Shaping a minibinder against an M35 family metallo-endopeptidase

A loop tyrosine, flanked by isoleucine and glycine, marked the site addressed on this M35 family metallo-endopeptidase from Burkholderiaceae. The binder was a helical protein of 80 residues.

Target sequence: MSNVEFKRLVMRLRDTAVLLIRERISDVSRWDSATRIRAKTWFGRADDALREKLAIGLPKLQSSMEQLRAEKIIRWDQQTNQGLTCAIVVDAGTTDAAVCKPDSHKRFIAIYPHFCTLPDVYVSGNCKLKAVIHECTHYVDTFNSVDTIYGFGDALARWGQSAPDLAWCNADSIACFIAHFDNIEDFQKKGIW

Starting binder: MSNDFDFSKEEIQEISERIMKEQQADIKERVKDGMSPEEVRKEIEDLREFAELNEEHNEYMAELLFELVDKLEEEFPDYL

Predicted structure:
Amino acid sequence: MSNVEFKRLVMRLRDTAVLLIRERISDVSRWDSATRIRAKTWFGRADDALREKLAIGLPKLQSSMEQLRAEKIIRWDQQTNQGLTCAIVVDAGTTDAAVCKPDSHKRFIAIYPHFCTLPDVYVSGNCKLKAVIHECTHYVDTFNSVDTIYGFGDALARWGQSAPDLAWCNADSIACFIAHFDNIEDFQKKGIW
Amino acid sequence: MSNDFDFSKEEIQEISERIMKEQQADIKERVKDGMSPEEVRKEIEDLREFAELNEEHNEYMAELLFELVDKLEEEFPDYL
């Protein structure tokens, strides 16, 4: 995949993520039973503290992703001096992407080769869409999330239900709250992807 | 780390060990309530994949998840 094709793909994933985040902002505003069930699924809680964290963080996440431009998307093999505090480190093959928390306001995202092996969108597992969302939740001004555990689907959901004090800070738990879906046909009918 | 989360490494490890025991007990209870063999096999397979996802990133968590898989396979050998 050429660098131009790659950047177009990531920008399309960014646009899809923004639409999903806008839906979740609306969901959190209503806080109806379906939304509370979704919150309990991924975070093991649906209390006012979680609602408030999502209500603050989701608009900031949306804004951060809207600021993510093609020149901010760095491939791991590009030698670049963007004035970042973090170094782009060669990875042995398991890292999908990374951001530099100290320079969150610059909105850079580094993409690693393993990211290219992922499906663009996927029901029950890892995908490029979730990986991009996951990384942007790390920005200190969005969720300042951490990587306590990687996961997706029922296994991550059960972990979050057992560990609500850990889950609401966990990047994959936030990404799944935003972008998990049970049925690809419903996702496609929305015109999101 | 987040300011909203103030657990030491040792506290996270202890919490994680407790959660694994709780997940084993929960699966055992669901089997009593009528989980099919196919559902048990799927649960174990999903836990193994979950452990594998964390193997290089978080060896401690991956070890706990693999131990949970081993315990479930020992407990439900007729379901495999």
């Amino acid at each position: 995949m050429s660098n131009v094709e790659f950047k177009r793909l990531v920008m399309r994933l960014r646009d899809t993520a923004v639409l999903l985040i806008r839906e979740r902002i609306s969901d959190v505003s209503r806080w109806d039973s379906a939304t509370r069930i979704r919150a309990k699924t991924w975070f093991g809680r649906a209390d006012d503290a979680l609602r408030e964290k999502l209500a603050i963080g989701l608009p900031k996440l949306q804004s951060s992703m809207e600021q993510l431009r093609a020149e901010k998307i760095i491939r791991w093999d590009q030698q670049t001096n963007q004035g970042l505090t973090c170094a782009i480190v060669v990875d042995a093959g398991t890292t999908d992407a990374a951001v530099c928390k100290p320079d969150s306001h610059k909105r850079f995202i580094a993409i690693y080769p393993h990211f290219c092996t992922l499906p663009d969108v996927y029901v029950s597992g890892n995908c490029k869409l979730k990986a991009v969302i996951h990384e942007c939740t790390h920005y200190v001004d969005t969720f300042n999330s951490v990587d306590t555990i990687y996961g997706f689907g029922d296994a991550l959901a059960r972990w979050g239900q057992s560990a609500p004090d850990l889950a609401w800070c966990n990047a994959d738990s936030i990404a799944c709250f935003i972008a998990h879906f049970d049925n690809i046909e419903d996702f496609q009918k929305k015109g999101i992807w | 780390m987040s300011n909203d989360f103030d657990f030491s490494k040792e506290e996270i490890q202890e919490i994680s060990e407790r959660i694994m025991k709780e997940q084993q007990a929960d699966i055992k209870e669901r089997v009593k309530d009528g989980m099919s063999p196919e559902e048990v096999r799927k649960e174990i397979e999903d836990l193994r994949e979950f452990a594998e996802l964390n193997e290089e990133h978080n060896e401690y968590m991956a070890e706990l998840l693999f131990e949970l898989v081993d315990k479930l396979e020992e407990e439900f050998p007729d379901y495999l």

That tyrosine, Y150, belonged to the target loop spanning V146 to F152, which lay against the binder's second helix and the residues just after it. The binder's first helix and N-terminal loop reached the target between S162 and L166. All structures were computed, and every effect described here reflects a model's assessment of the interface rather than a measurement. Each step made one or more edits to the binder and was compared with the parent, the best design up to that point.

1. D4R, E22M and N58Y were made together. D4 had grazed the target's K53, E22 had grazed S162, and N58 had hydrogen-bonded to the T148 backbone. Predicted affinity fell. R4 bonded to the backbone of D147 and T148, M22 met Q161 and S162, and Y58 kept its bond, but the binder shifted and its I19 left S162 and A163. The shift may have cost more than the new contacts supplied, though no single edit could be blamed.

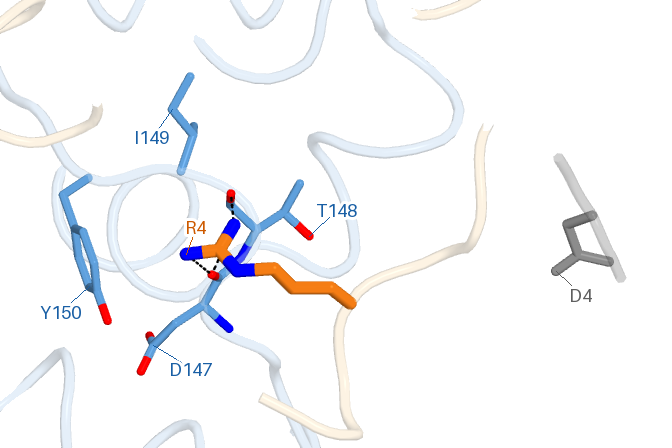
D4R near target D147 to Y150, with the old binder laid onto the new pose; the old side chain is gray, the new one orange and target residues blue. Each close-up shows one of several predicted models, with close polar atoms joined by dashes; a bond that most other predictions lack is treated as absent in the text.

2. N54R replaced a helix 2 asparagine that rested against the target's Y150 and hydrogen-bonded to its backbone. The variant was predicted to bind far more weakly, and could not be placed with confidence. Arginine was probably too long to reproduce the close backbone bond of a short amide.

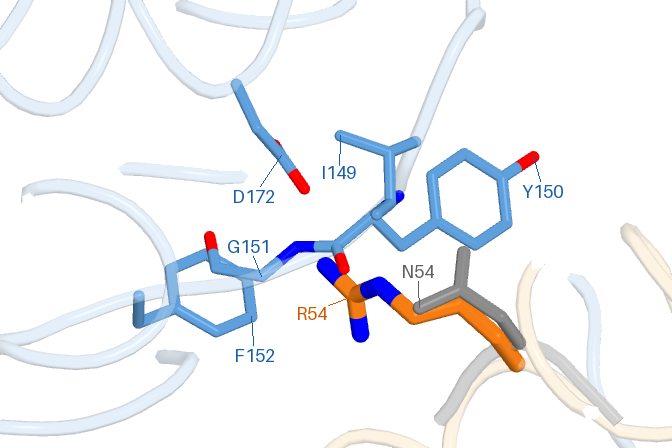
N54R near target I149 to F152, with the variant laid onto the parent's pose.

3. Q23T shortened a helix 1 residue that brushed the target's R158, W159 and S162. Predicted affinity was essentially unchanged. T23 had no lasting contact with the target, suggesting that the glutamine had contributed little.

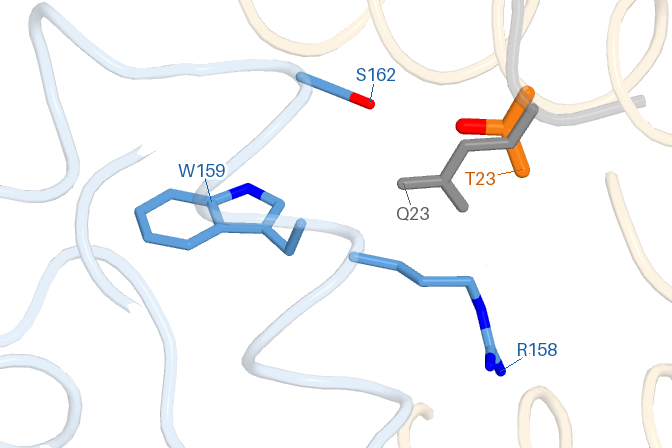
Q23T beside target R158, W159 and S162.

4. G34D put a charge on a binder loop that had no steady hold on the target. This made no appreciable difference to predicted affinity. D34 also stayed clear, presumably too distant for its charge to matter.

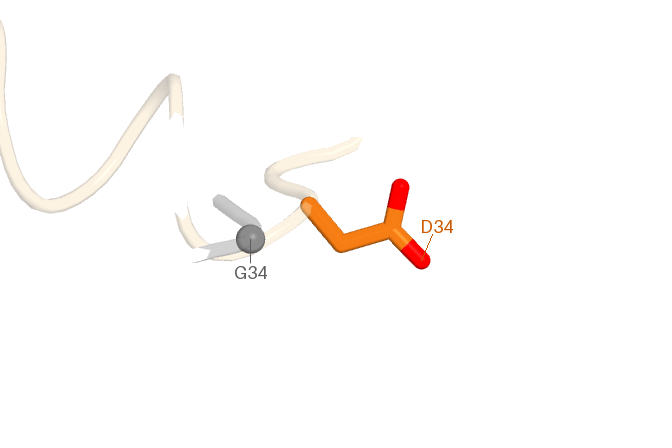
G34D, with no target residue near enough to draw.

5. L53F altered a helix 2 leucine that lay against the target's F152. Predicted affinity rose, and the variant became the parent. F53 retained F152 and also reached N126, Y150 and G151. The broad, flat ring probably covered a surface that leucine had only partly filled, helped by the absence of a side chain on G151.

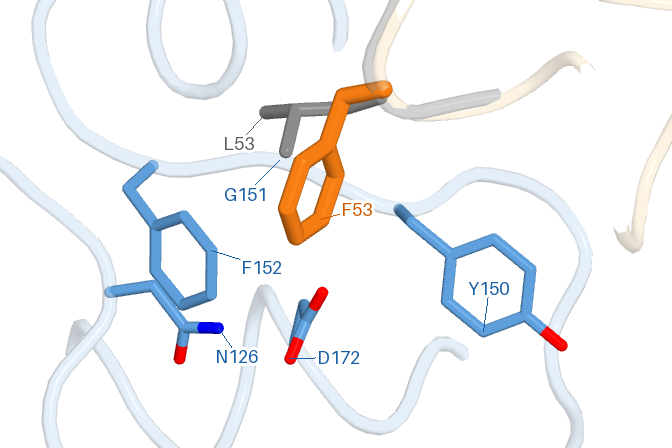
L53F among target N126, Y150, G151 and F152.

6. M61F changed a helix 3 methionine in contact with the target's I149. Predicted affinity held level, and the edit was not kept. F61 touched W159 as well as I149, while the binder's I19 lost A163 and its N58 lost Y150. Gains and losses may have cancelled.

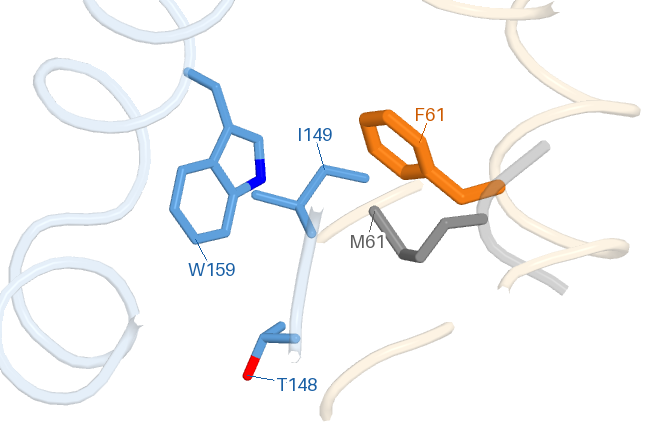
M61F beside target T148, I149 and W159.

7. I15A and H57R came as a pair. I15, in helix 1, had leaned on the target's L166; H57, in the loop after helix 2, had touched Y150 and hydrogen-bonded to T95. The pair was predicted to bind more tightly and was carried forward. R57 lay along T94 and Y150 and bonded to the T94 backbone, whereas A15 scarcely reached L166. Arginine's ability to bridge two target loops offered a plausible explanation, but neither edit was tested alone.

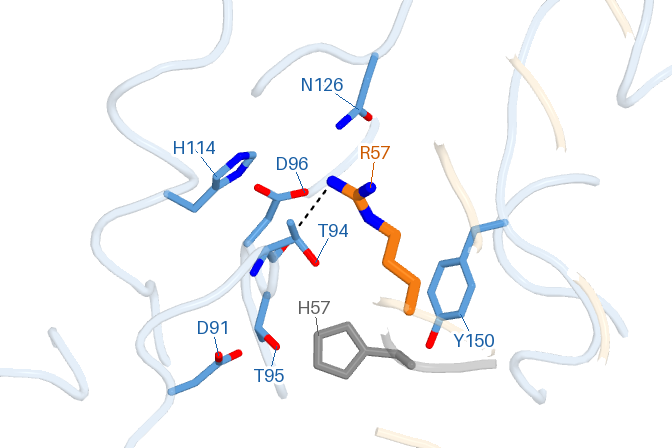
H57R with nearby target residues, including T94, T95 and Y150.

8. I12L, I19V and F50L exchanged three hydrophobic residues. In helix 1, I12 had skimmed the target's T148 and I19 had met S162 and A163; in helix 2, F50 had contacted I149, A155, L156 and W159. Predicted affinity rose, making this the new parent. L12 engaged L166, V19 kept both partners, and L50 retained only I149 and A155. The binder's D4 also gained a salt bridge to the target's K53. Smaller side chains may have let the helices settle better, although the credit could not be divided.

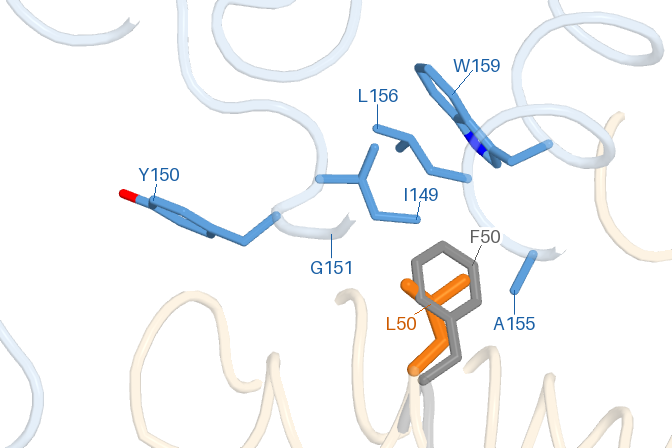
F50L amid target I149, A155, L156 and W159.

9. E22D and M61N were combined. E22 had lain at the fringe of the target's S162, and M61 against T148 and I149. Predicted affinity dropped sharply. D22 made no steady contact, and N61 hydrogen-bonded to the T148 backbone but gave up I149. The binder shifted, losing the D4 salt bridge and the contact of L12 with L166. A polar amide was probably a poor substitute for methionine beside isoleucine.

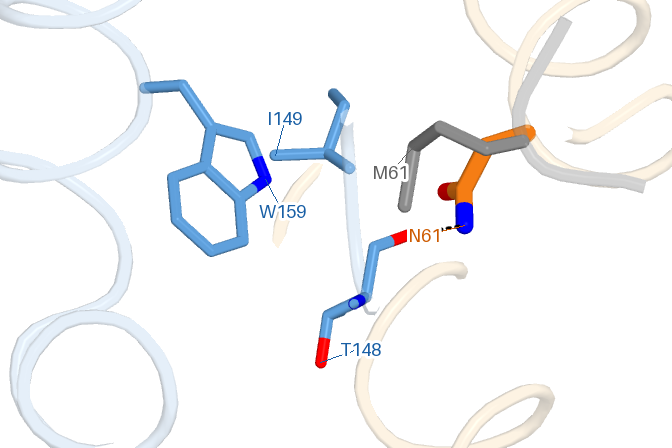
M61N beside target T148, I149 and W159.

10. D4P was paired with Q23M. D4 had touched the target's W168 and formed the salt bridge with K53, while Q23 had rested on S162. Predicted affinity stayed about the same, so the parent stood. P4 met V146, and M23 met R158 and W159. Either the salt bridge mattered little or these new contacts offset its loss.

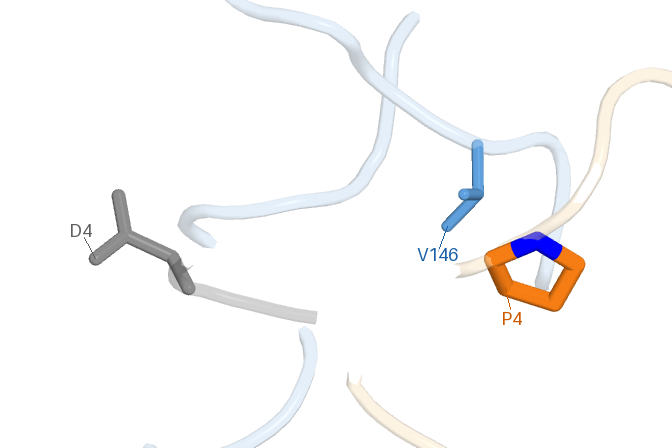
D4P near target V146, with the old binder laid onto the new pose.

11. D4P, E22D and M61N together replaced residues that had met the target's K53 and W168, S162, and T148 and I149, respectively. The design was predicted to bind much more weakly. P4 and D22 made only glancing contacts, and N61 again traded I149 for the T148 backbone. The pose shifted and the binder's F7 and L12 both left L166, so lost hydrophobic contact was again a likely cause.

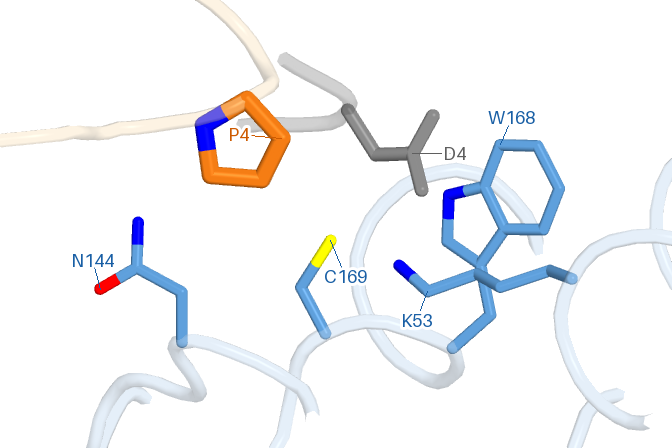
D4P with target K53, N144, W168 and C169.

12. D4P and M61N were next tried with E22 intact, again replacing the partners of the target's K53 and W168 and of T148 and I149. A large fall in predicted affinity followed. P4 only brushed K101 and V146, and N61 bonded to the T148 backbone without touching I149. Because D4P had been tolerated in step 10, M61N was the likeliest cause of the losses in steps 9, 11 and 12, though it was never made alone.

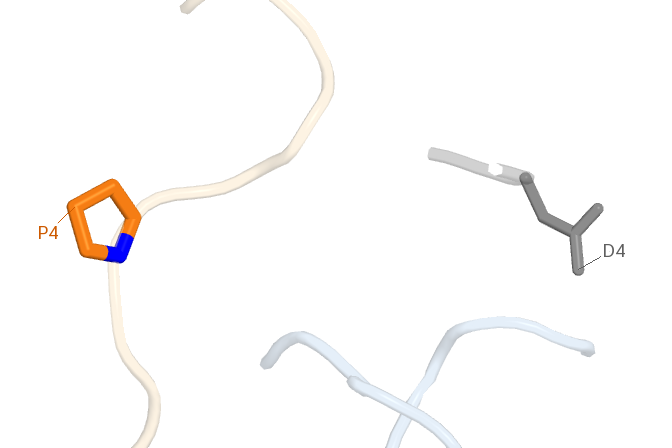
D4P, with the old binder laid onto the new pose and no target residue close enough to draw.

13. A15V enlarged a helix 1 residue just within reach of the target's L166. Predicted affinity hardly moved, and alanine was retained. V15 made fuller contact with L166, perhaps redundantly, since the binder's F7 and L12 already covered it.

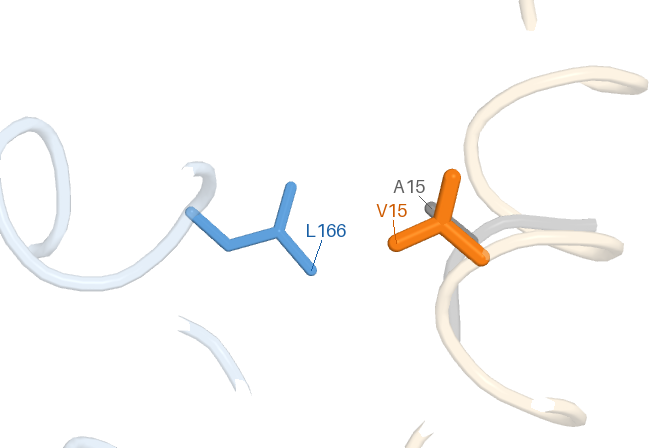
A15V beside target L166.

14. V19I, R57H and N58I were introduced at once. V19 had contacted the target's S162 and A163; R57 and N58 had both touched Y150, bonding to the backbones of T94 and T148, respectively. Predicted affinity fell steeply, and no reliable pose emerged. I19 and H57 had been accommodated in earlier parents, so suspicion fell on N58I, which put a branched, nonpolar side chain beside the target's loop backbone. The reversions could also have contributed.

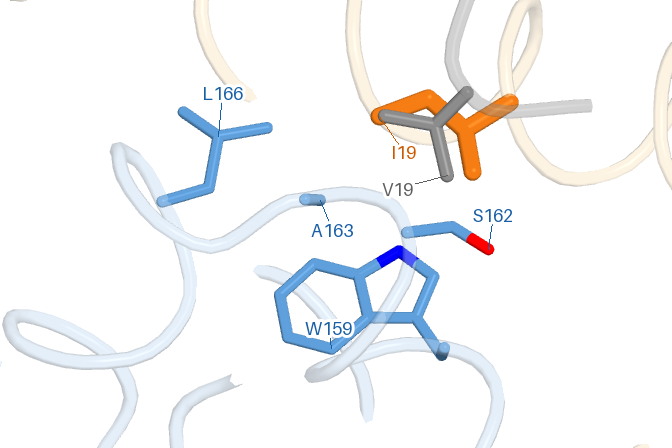
V19I near target W159, S162, A163 and L166.

15. R30F and M61R replaced a helix 1 arginine close to the like charge of the target's R158, and the methionine against T148 and I149. The variant was predicted to bind far more weakly and had no dependable placement. A charge beside I149 may have outweighed any relief of repulsion, consistent with the results for asparagine and phenylalanine at position 61, but R30F was not separately assessed.

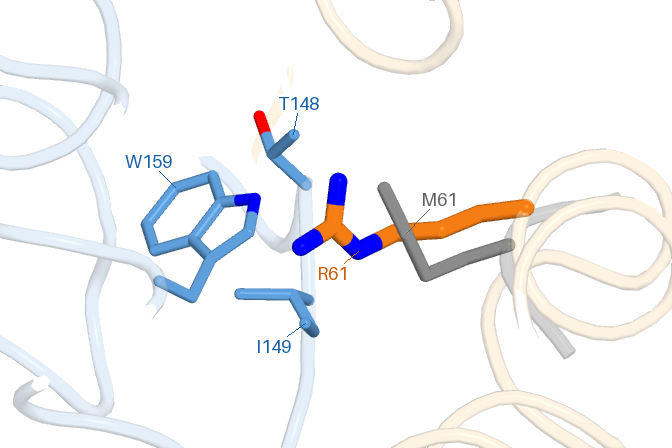
M61R near target T148, I149 and W159, with the variant laid onto the parent's pose.

The best design was that of step 8, carrying I12L, A15 from I15A, I19V, F50L, L53F and H57R. Its interface was confidently modelled, and it was predicted to bind far more tightly than the starting binder.

Final binder: MSNDFDFSKEELQEASERVMKEQQADIKERVKDGMSPEEVRKEIEDLRELAEFNEERNEYMAELLFELVDKLEEEFPDYL

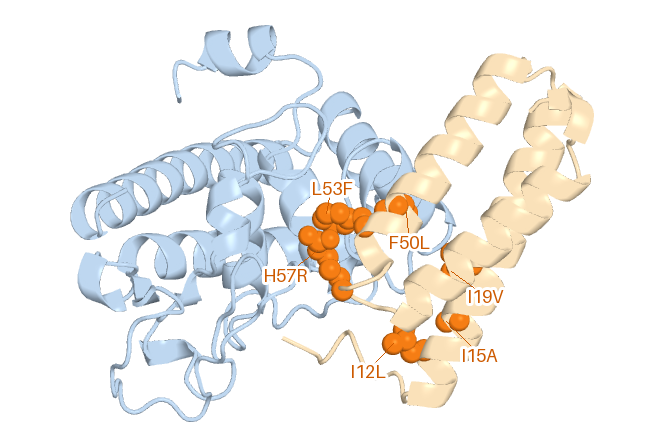
The final complex, with the target pale blue, the binder pale orange and side chains differing from the start as orange spheres.

The predictions favored a binder built around the target's T148 to F152 stretch. The clearest single edits supported an aromatic ring at binder position 53, spanning Y150 to F152, and asparagine at 54, bonded to the Y150 backbone. Combined edits supported arginine at 57 between T94 and Y150, asparagine at 58 by T148, and a hydrophobic residue at 61, methionine or phenylalanine, against I149. Moderate aliphatic side chains at 12, 19 and 50 suited L166, A163 and A155, respectively, while positions 15, 23 and 34 tolerated the changes tried. The predictions argued against arginine at 54 and, less directly, against replacing N58 with a bulky residue or putting a polar or charged side chain at 61, even one that gained a hydrogen bond.